Side-chain substitutions in a minibinder against an SCP domain protein

An exposed phenylalanine on a helix marked the centre of this site, with leucines and an alanine on one side and arginines and an aspartate on the other. The target was an SCP domain-containing protein from Pentapetalae, and the binder was a helical miniprotein of 69 residues. All structures and outcomes were computed predictions, not laboratory measurements.

Target sequence: MNKAFLVFTVLVWRATAQAPPAAVVPPEAQGYLEAHNKARADVGVAPLKWNIQLGKATSLLVRFQRDRQNCQFANLTSGKYGGNQMWATGEVVTPQTVVDNWVSEKTYYTYANNSCAPSHRCGVYTQVVWRNSAELGCALARCSKDQSTLAICFYNPPGNVIGESPY

Starting binder: MKGLSDSEQQIVQETYNTFAKEIKQMVKDGKTEEEIKAYYDKVLEETEDPDLKKYIKYNVKEALKEIFG

Co-folded model of the target and the binder:
């Protein structure tokens, strides 16, 4: 009775369990989330969640940079959200390659004193793993003129607060 | 900016400065307000993305109003 009851209870419970519909986020969102959340798990930081409005904002911004600014980086220094950008040429660019590019700066980051090797940009890594950032939205656009890709992510709340460690 | 989400407001703010700088440079280069309006009419005509067209139109209108009164 106990084993049969437990199996029946578990099956009934699992039959009513719901995962969020896949249509809640765009297909590329899972790639950005998985890559961020792997890096965050590696340092014991809670996963990010997708924010649809941040996704729409980054989509609009990368399309603006593509069509009006020749794929130059956007100015992200004055916004409400944290930001990361990546620019690349001649490669297949995926959400994973974008995030891996930022995470690669971990090699030059020293957690013990929250410092970065000279001539490197550890802020792109520390934003990915920023403990207090909770929401993510990202997009990319491809620029046909030079076969380049611009990718932008927004983070809410912003990370990289001066005087604070990422985790 | 009523009716815009926080993220939409940020995009407007971040792109506005691009247009304001561009218009100020055209004024410095001797362009009249009428010439600048005609330039952006052509930009809007050539913009196929409806979301971008909306934000370009809004930002150019606001920048022209601020610069020319």

At the start, the binder's first helix ran from target Gln53 and Tyr81 past Phe64 to Arg68. Its third helix and the preceding loop met the target between Leu60 and Arg68. Each trial made substitutions in the baseline, the best binder so far, and was judged against it.

1. The Tyr55Met mutant was predicted to bind the target far more avidly than the starting baseline. On the binder's third helix, tyrosine had rested against target Leu60, whereas methionine reached Phe64 as well. A flexible, nonpolar chain probably fitted this hydrophobic surface better than a rigid ring. Elsewhere, binder Glu14 gained a hydrogen bond to target Ser78, and binder Asp6 lost its salt bridge to target Lys80. Met55 was carried forward.

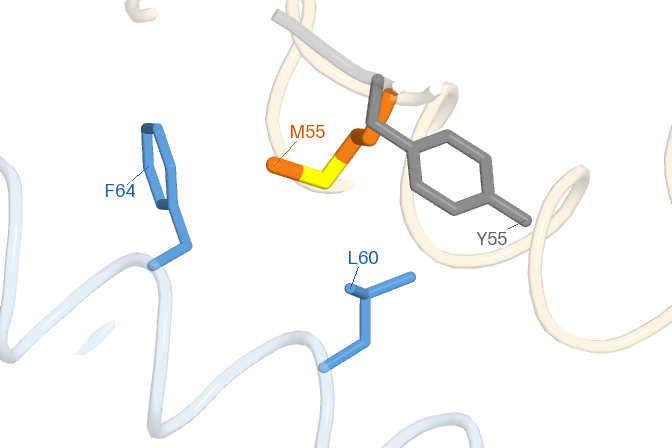
Tyr55Met beside target Leu60 and Phe64, with the old side chain gray, the new one orange and target residues blue. The close-ups each come from a single predicted structure, whose polar contacts are dashed; the discussion ignores those that don't recur across predictions.

2. In comparison to the baseline, the binder carrying Ser7Pro showed a large gain in predicted affinity. Near the start of the first helix, serine had touched target Gln53, Lys56 and Ala57. Proline met Gln53, Leu54 and Tyr81, while binder Glu8 took over Lys56 and Ala57. Proline is well tolerated in a helix's first turn, and its compact ring may have both steadied the backbone and suited the nonpolar surface opposite. Pro7 joined the baseline.

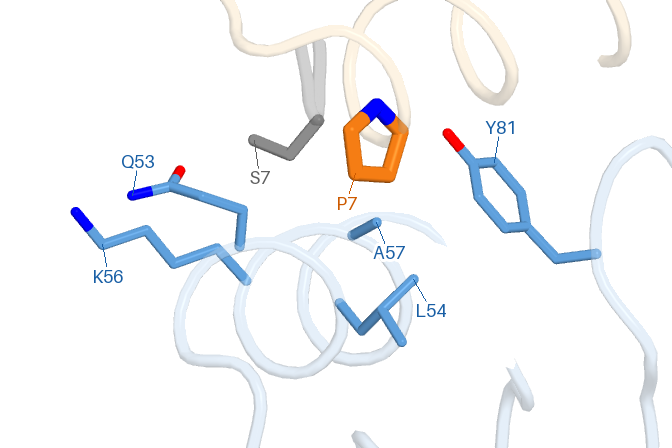
Ser7Pro with target Gln53, Leu54, Lys56, Ala57 and Tyr81.

3. The computed verdict on Glu8Val was essentially unchanged binding. Valine lay against target Lys56 and Ala57 just as glutamate had, suggesting that the negative charge added little despite the nearby lysine. The baseline kept Glu8.

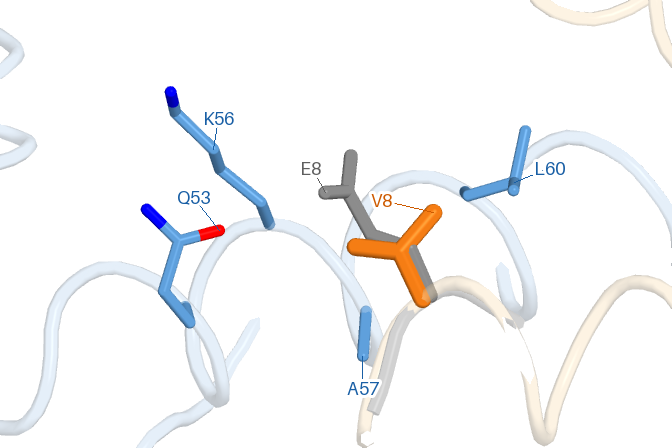
Glu8Val with target Gln53, Lys56, Ala57 and Leu60.

4. Once Glu8Tyr+Phe19Gln was introduced, the modelled interaction persisted at about the same strength. On the first helix, Tyr8 met target Leu60 in place of Lys56 and Ala57, and Gln19 preserved the contact with target Phe64. Binder Tyr39 and Val43 engaged target Arg68, but binder Asp51 lost its salt bridge to target Arg63. Gains and losses may have cancelled, and neither substitution was kept.

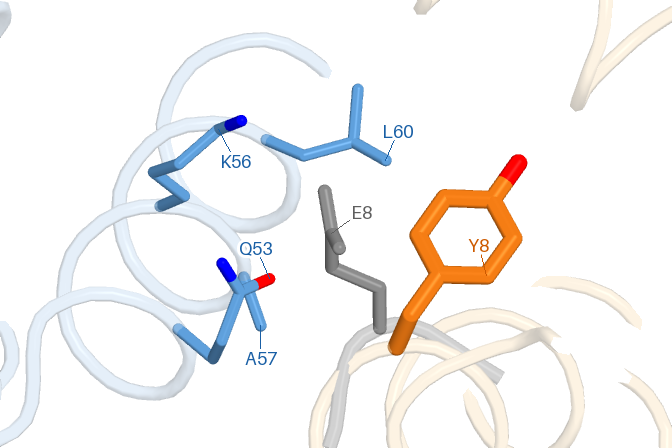
Glu8Tyr with target Gln53, Lys56, Ala57 and Leu60.

5. The Leu52Arg mutant was expected to bind far less avidly than the baseline. Leucine on the third helix had nestled against target Arg63, Phe64 and Asp67. Arginine kept only Asp67, with which it formed a salt bridge. That pairing apparently could not repay the cost of placing a long, positive side chain beside a hydrophobic patch and the target's own Arg63. Leu52 stayed.

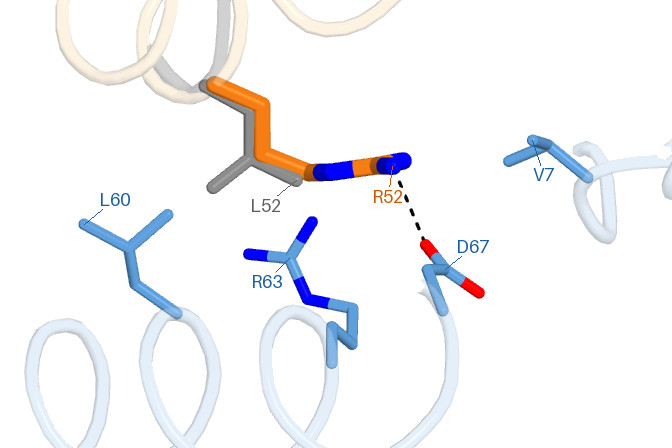
Leu52Arg, with the old binder laid onto the new pose, near target Val7, Leu60, Arg63 and Asp67.

6. Relative to the baseline, the binder carrying Pro7Leu+Met55Trp showed a large loss of predicted affinity. Proline had contacted target Gln53, Leu54 and Tyr81, and methionine had contacted Leu60 and Phe64, but the variant could not be placed reliably on the target. Either larger side chain might have spoiled the fit, and their effects could not be separated. Both were discarded.

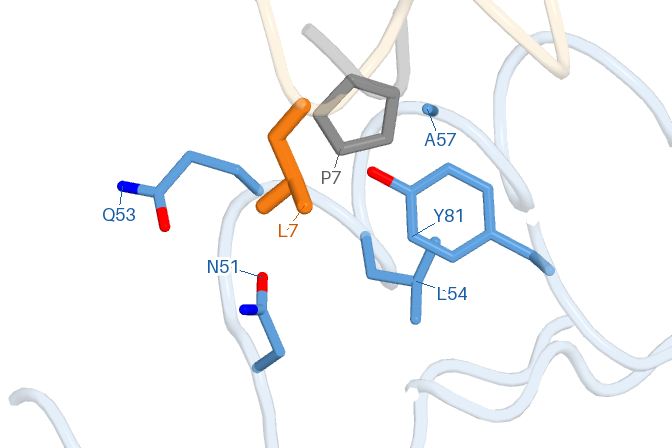
Pro7Leu with target Asn51, Gln53, Leu54, Ala57 and Tyr81.

7. For Tyr40Phe, the prediction was about the same binding. Both rings, projecting from the second helix, only grazed target Arg68, so the hydroxyl seemed to do little at the interface. The baseline stood.

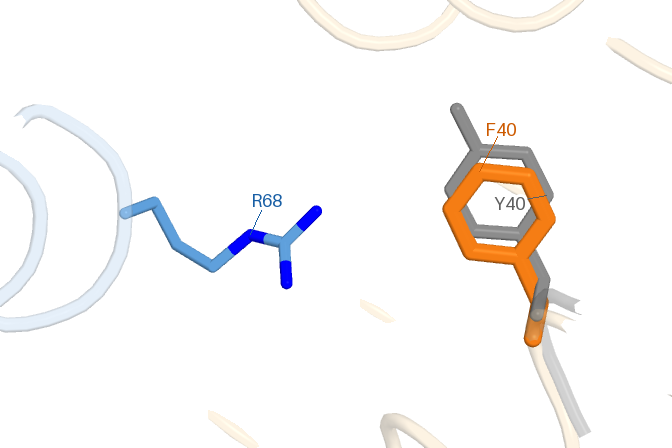
Tyr40Phe near target Arg68.

8. With Thr18Val in place, the predicted interaction was practically unaltered. Valine has nearly the shape of threonine, with a methyl replacing the hydroxyl, and either leaned from the first helix onto target Phe64. Shape probably mattered more than polarity for this contact. Thr18 was retained.

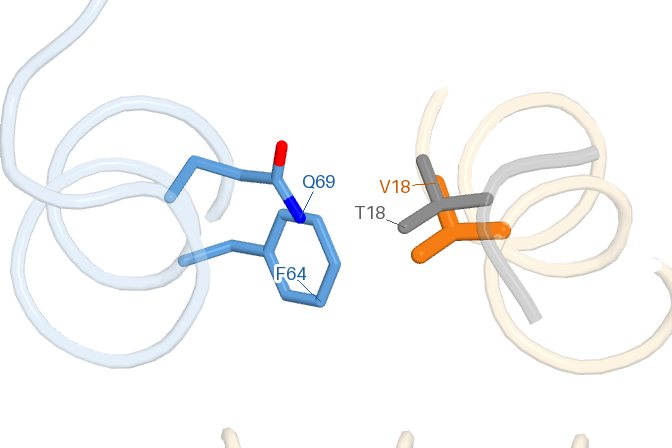
Thr18Val beside target Phe64 and Gln69.

9. The Ile11Val+Phe19Leu mutant was predicted to bind more avidly than the baseline. Both first-helix side chains shrank yet kept their target partners: Ala57, Leu60, Leu61 and Phe154 for Val11, and Phe64 for Leu19. New hydrogen bonds joined binder Glu22 to target Gln69 and binder Tyr39 to target Arg68, which binder Val43 now touched too. Less bulk may have let the helices settle more snugly, although neither substitution could be credited alone. Both were carried forward.

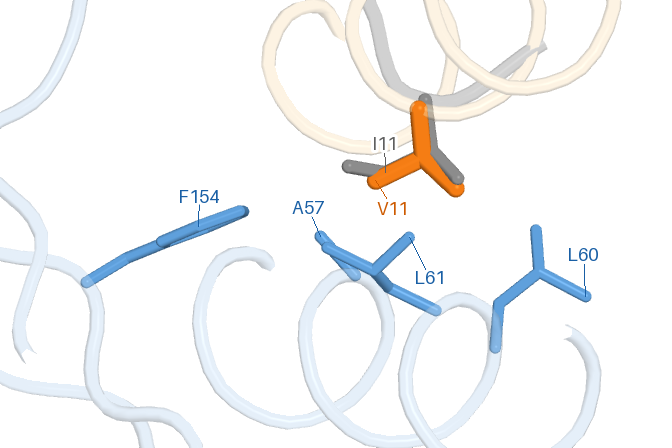
Ile11Val among target Ala57, Leu60, Leu61 and Phe154.

10. Compared with the new baseline, the binder carrying Asp49Glu showed no appreciable change in computed affinity. In the loop before the third helix, aspartate had lain against target Arg63 and formed a salt bridge with it. The longer glutamate bridged to target Arg66 as well, but approached the negative charge of target Asp67. Repulsion may have offset the added attraction. Asp49 remained.

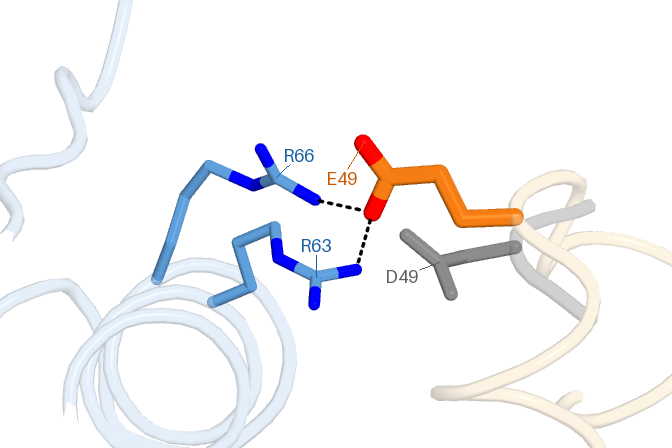
Asp49Glu facing target Arg63 and Arg66.

11. The modelled verdict on Thr15Val was much the same binding. In the middle of the first helix, both side chains sat against target Phe64. As at binder position 18, a more hydrophobic residue of the same size seemed to add nothing against this ring, and it was not adopted.

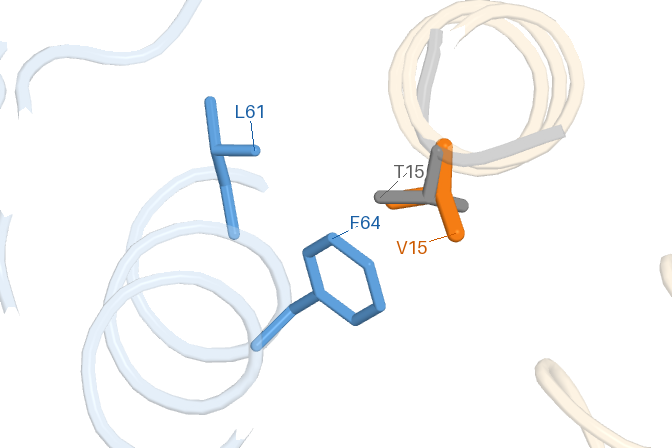
Thr15Val beside target Leu61 and Phe64.

12. Once Leu52Ala was introduced, the interaction held at roughly its former predicted strength. Alanine gave up leucine's packing against target Arg63, Phe64 and Asp67, and merely brushed Leu60 and Asp67. Binder Asp49 gained a salt bridge to target Arg66, perhaps in compensation. Read alongside trial 5, this suggested that the harm there came from adding arginine more than from removing leucine. The baseline kept Leu52.

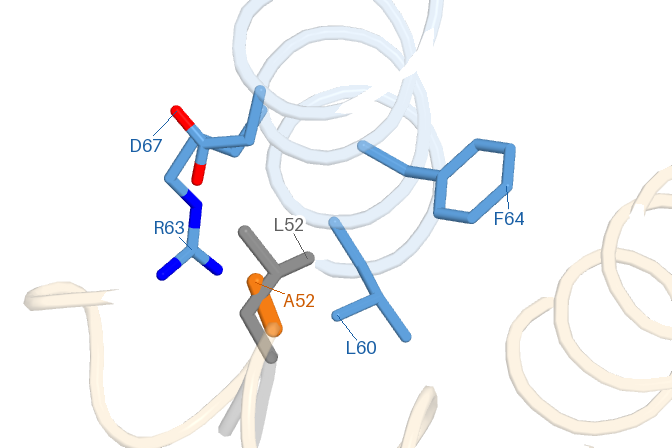
Leu52Ala with target Leu60, Arg63, Phe64 and Asp67.

13. The Thr32Ser mutant was expected to bind about as well as the baseline. Neither residue, in the loop between the first two helices, made any lasting contact with the target, which probably explained the indifference. The substitution was set aside.

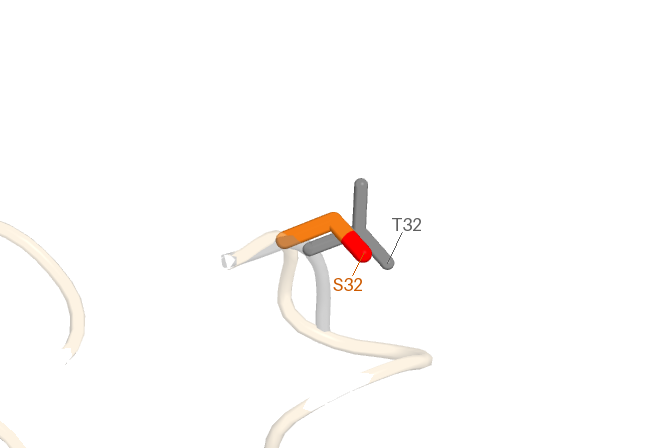
Thr32Ser, with no target residue close enough to be drawn.

14. Against the baseline, the binder carrying Glu22Asp showed essentially no change in predicted affinity. Late in the first helix, glutamate had made a salt bridge to target Arg68 and a hydrogen bond to Gln69, whereas the shorter aspartate scarcely reached Gln69. Polar contacts at an interface's edge compete with water, so these may have been worth little. Glu22 stayed.

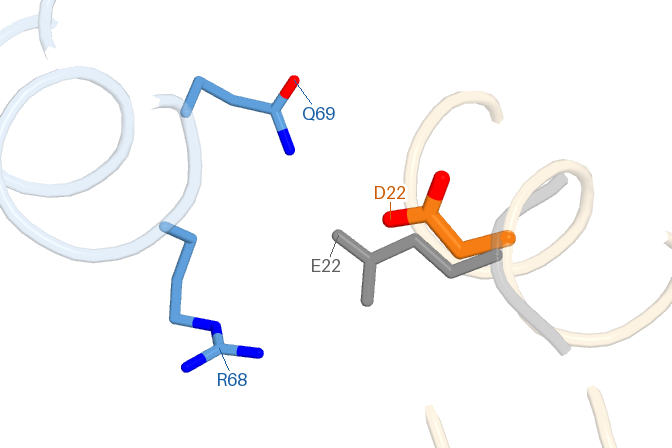
Glu22Asp near target Arg68 and Gln69.

15. The computed result for Glu14Lys was nearly unchanged binding. From the first helix, glutamate had skimmed the target loop spanning Asn75 to Ser78. Lysine donated hydrogen bonds to the backbone of target Asn75 and Thr77, and binder Asp6 gained one with target Tyr81. The added contacts brought no clear benefit, possibly because ordering a flexible lysine has its own cost. Glu14 was kept.

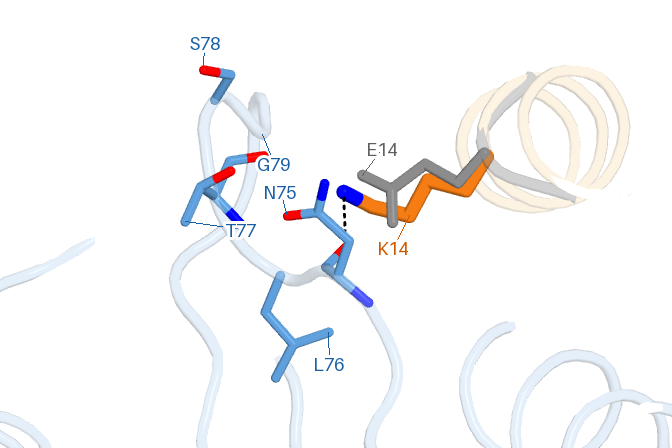
Glu14Lys alongside target Asn75, Leu76, Thr77, Ser78 and Gly79.

16. After Glu22Gln, the modelled interaction remained about as strong as before. Glutamine kept glutamate's length without its charge, and only faint contact with target Arg68 and Gln69 replaced the salt bridge and hydrogen bond. Since shortening and neutralizing were both tolerated, these bonds appeared dispensable. The baseline did not change.

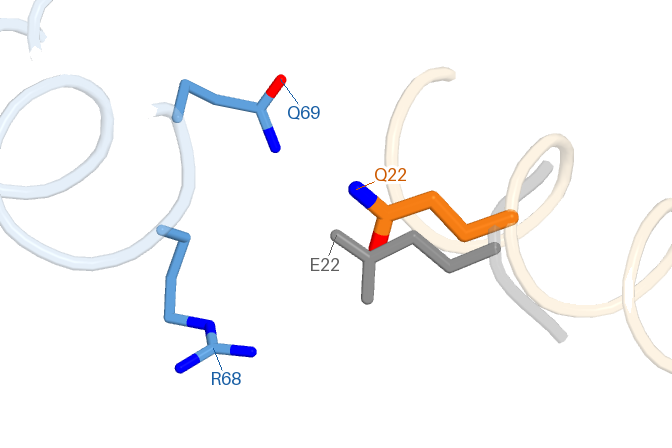
Glu22Gln near target Arg68 and Gln69.

17. The Pro7Trp+Thr18Tyr mutant was predicted to bind much less avidly than the baseline. Trp7 hydrogen-bonded to target Gln53 but left Leu54 and Tyr81 for Lys56, Ala57 and Leu60, while binder Ser5 and Glu8 lost their packing nearby. Tyr18 kept threonine's contacts with target Phe64 and Gln69 and added hydrogen bonds to the backbone of Phe73 and Asn75. Replacing proline with a bulky ring was a plausible cause, though the trial did not isolate it. Neither substitution was retained.

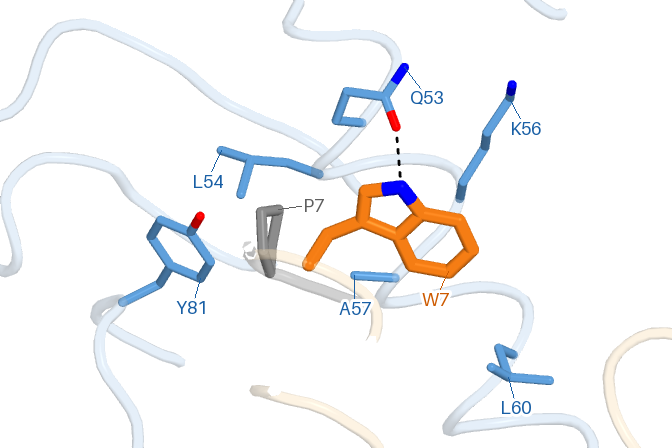
Pro7Trp with target Gln53, Leu54, Lys56, Ala57, Leu60 and Tyr81.

18. In comparison to the baseline, the binder carrying Tyr39His showed about equal computed affinity. Tyrosine on the second helix had hydrogen-bonded to target Arg68, which the shorter histidine hardly reached. This polar link to Arg68 also seemed to contribute little by itself. Tyr39 remained.

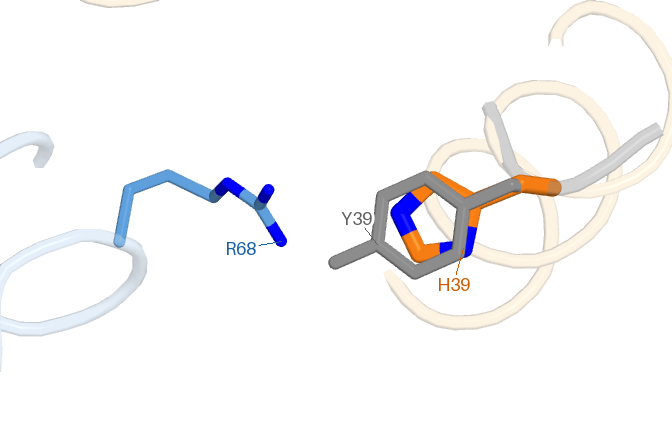
Tyr39His near target Arg68.

19. The predicted verdict on Pro7Ile was reduced binding. Isoleucine kept proline's contacts with target Gln53, Leu54 and Tyr81 and added Ala57 and Phe154. However, binder Val11 lost target Phe154, binder Glu8 lost target Lys56, and the salt bridge from binder Asp51 to target Arg63 disappeared. The larger, branched side chain may have won its contacts by shifting the rest of the binder. Pro7 was kept.

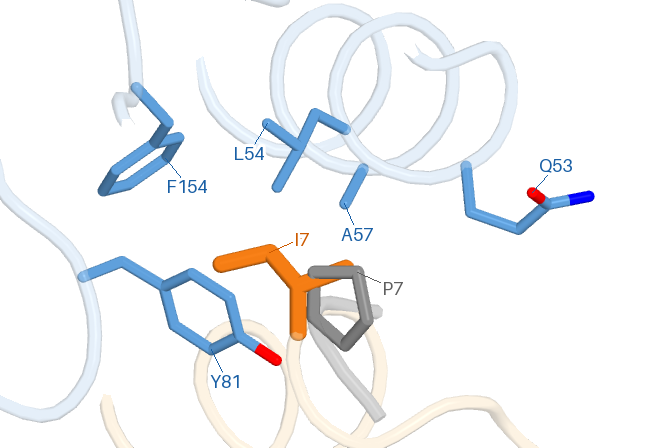
Pro7Ile with target Gln53, Leu54, Ala57, Tyr81 and Phe154.

The best design overall was the baseline set in trial 9, carrying Ser7Pro+Ile11Val+Phe19Leu+Tyr55Met. It was predicted to bind far better than the start, and its interface was modelled with confidence.

Final binder: MKGLSDPEQQVVQETYNTLAKEIKQMVKDGKTEEEIKAYYDKVLEETEDPDLKKMIKYNVKEALKEIFG

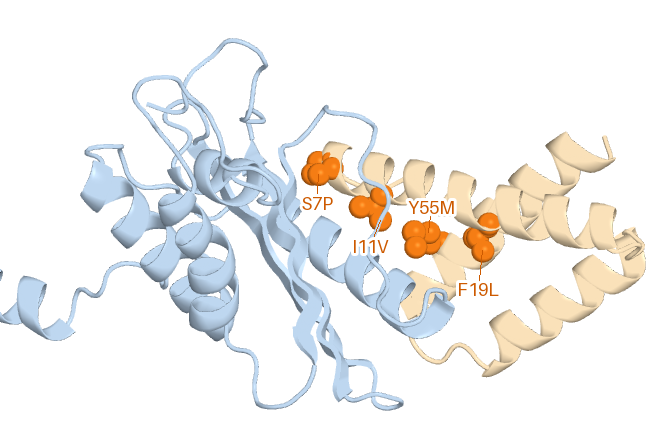
The whole final complex, with the target pale blue, the binder pale orange and the side chains that differ from the start as orange spheres.

For this target, the predictions favored nonpolar side chains of modest size along the exposed helix. The clearest preferences were proline at binder position 7, against target Gln53, Leu54 and Tyr81, and methionine at position 55, across target Leu60 and Phe64. Valine at position 11 and leucine at position 19 were favored as a pair, the former covering target Ala57, Leu60, Leu61 and Phe154 and the latter meeting Phe64. Around that ring, binder positions 15 and 18 accepted threonine or valine, and position 52 accepted leucine or alanine.

At the polar edge, binder Asp49 and Asp51 complemented target Arg63, while added or lost polar bonds at binder positions 14, 22, 39 and 49 made little predicted difference. The predictions argued against arginine at position 52, serine or isoleucine at position 7, and the bulky combinations Pro7Leu+Met55Trp and Pro7Trp+Thr18Tyr. On the whole, they favored a close hydrophobic fit over larger side chains or extra polar contacts.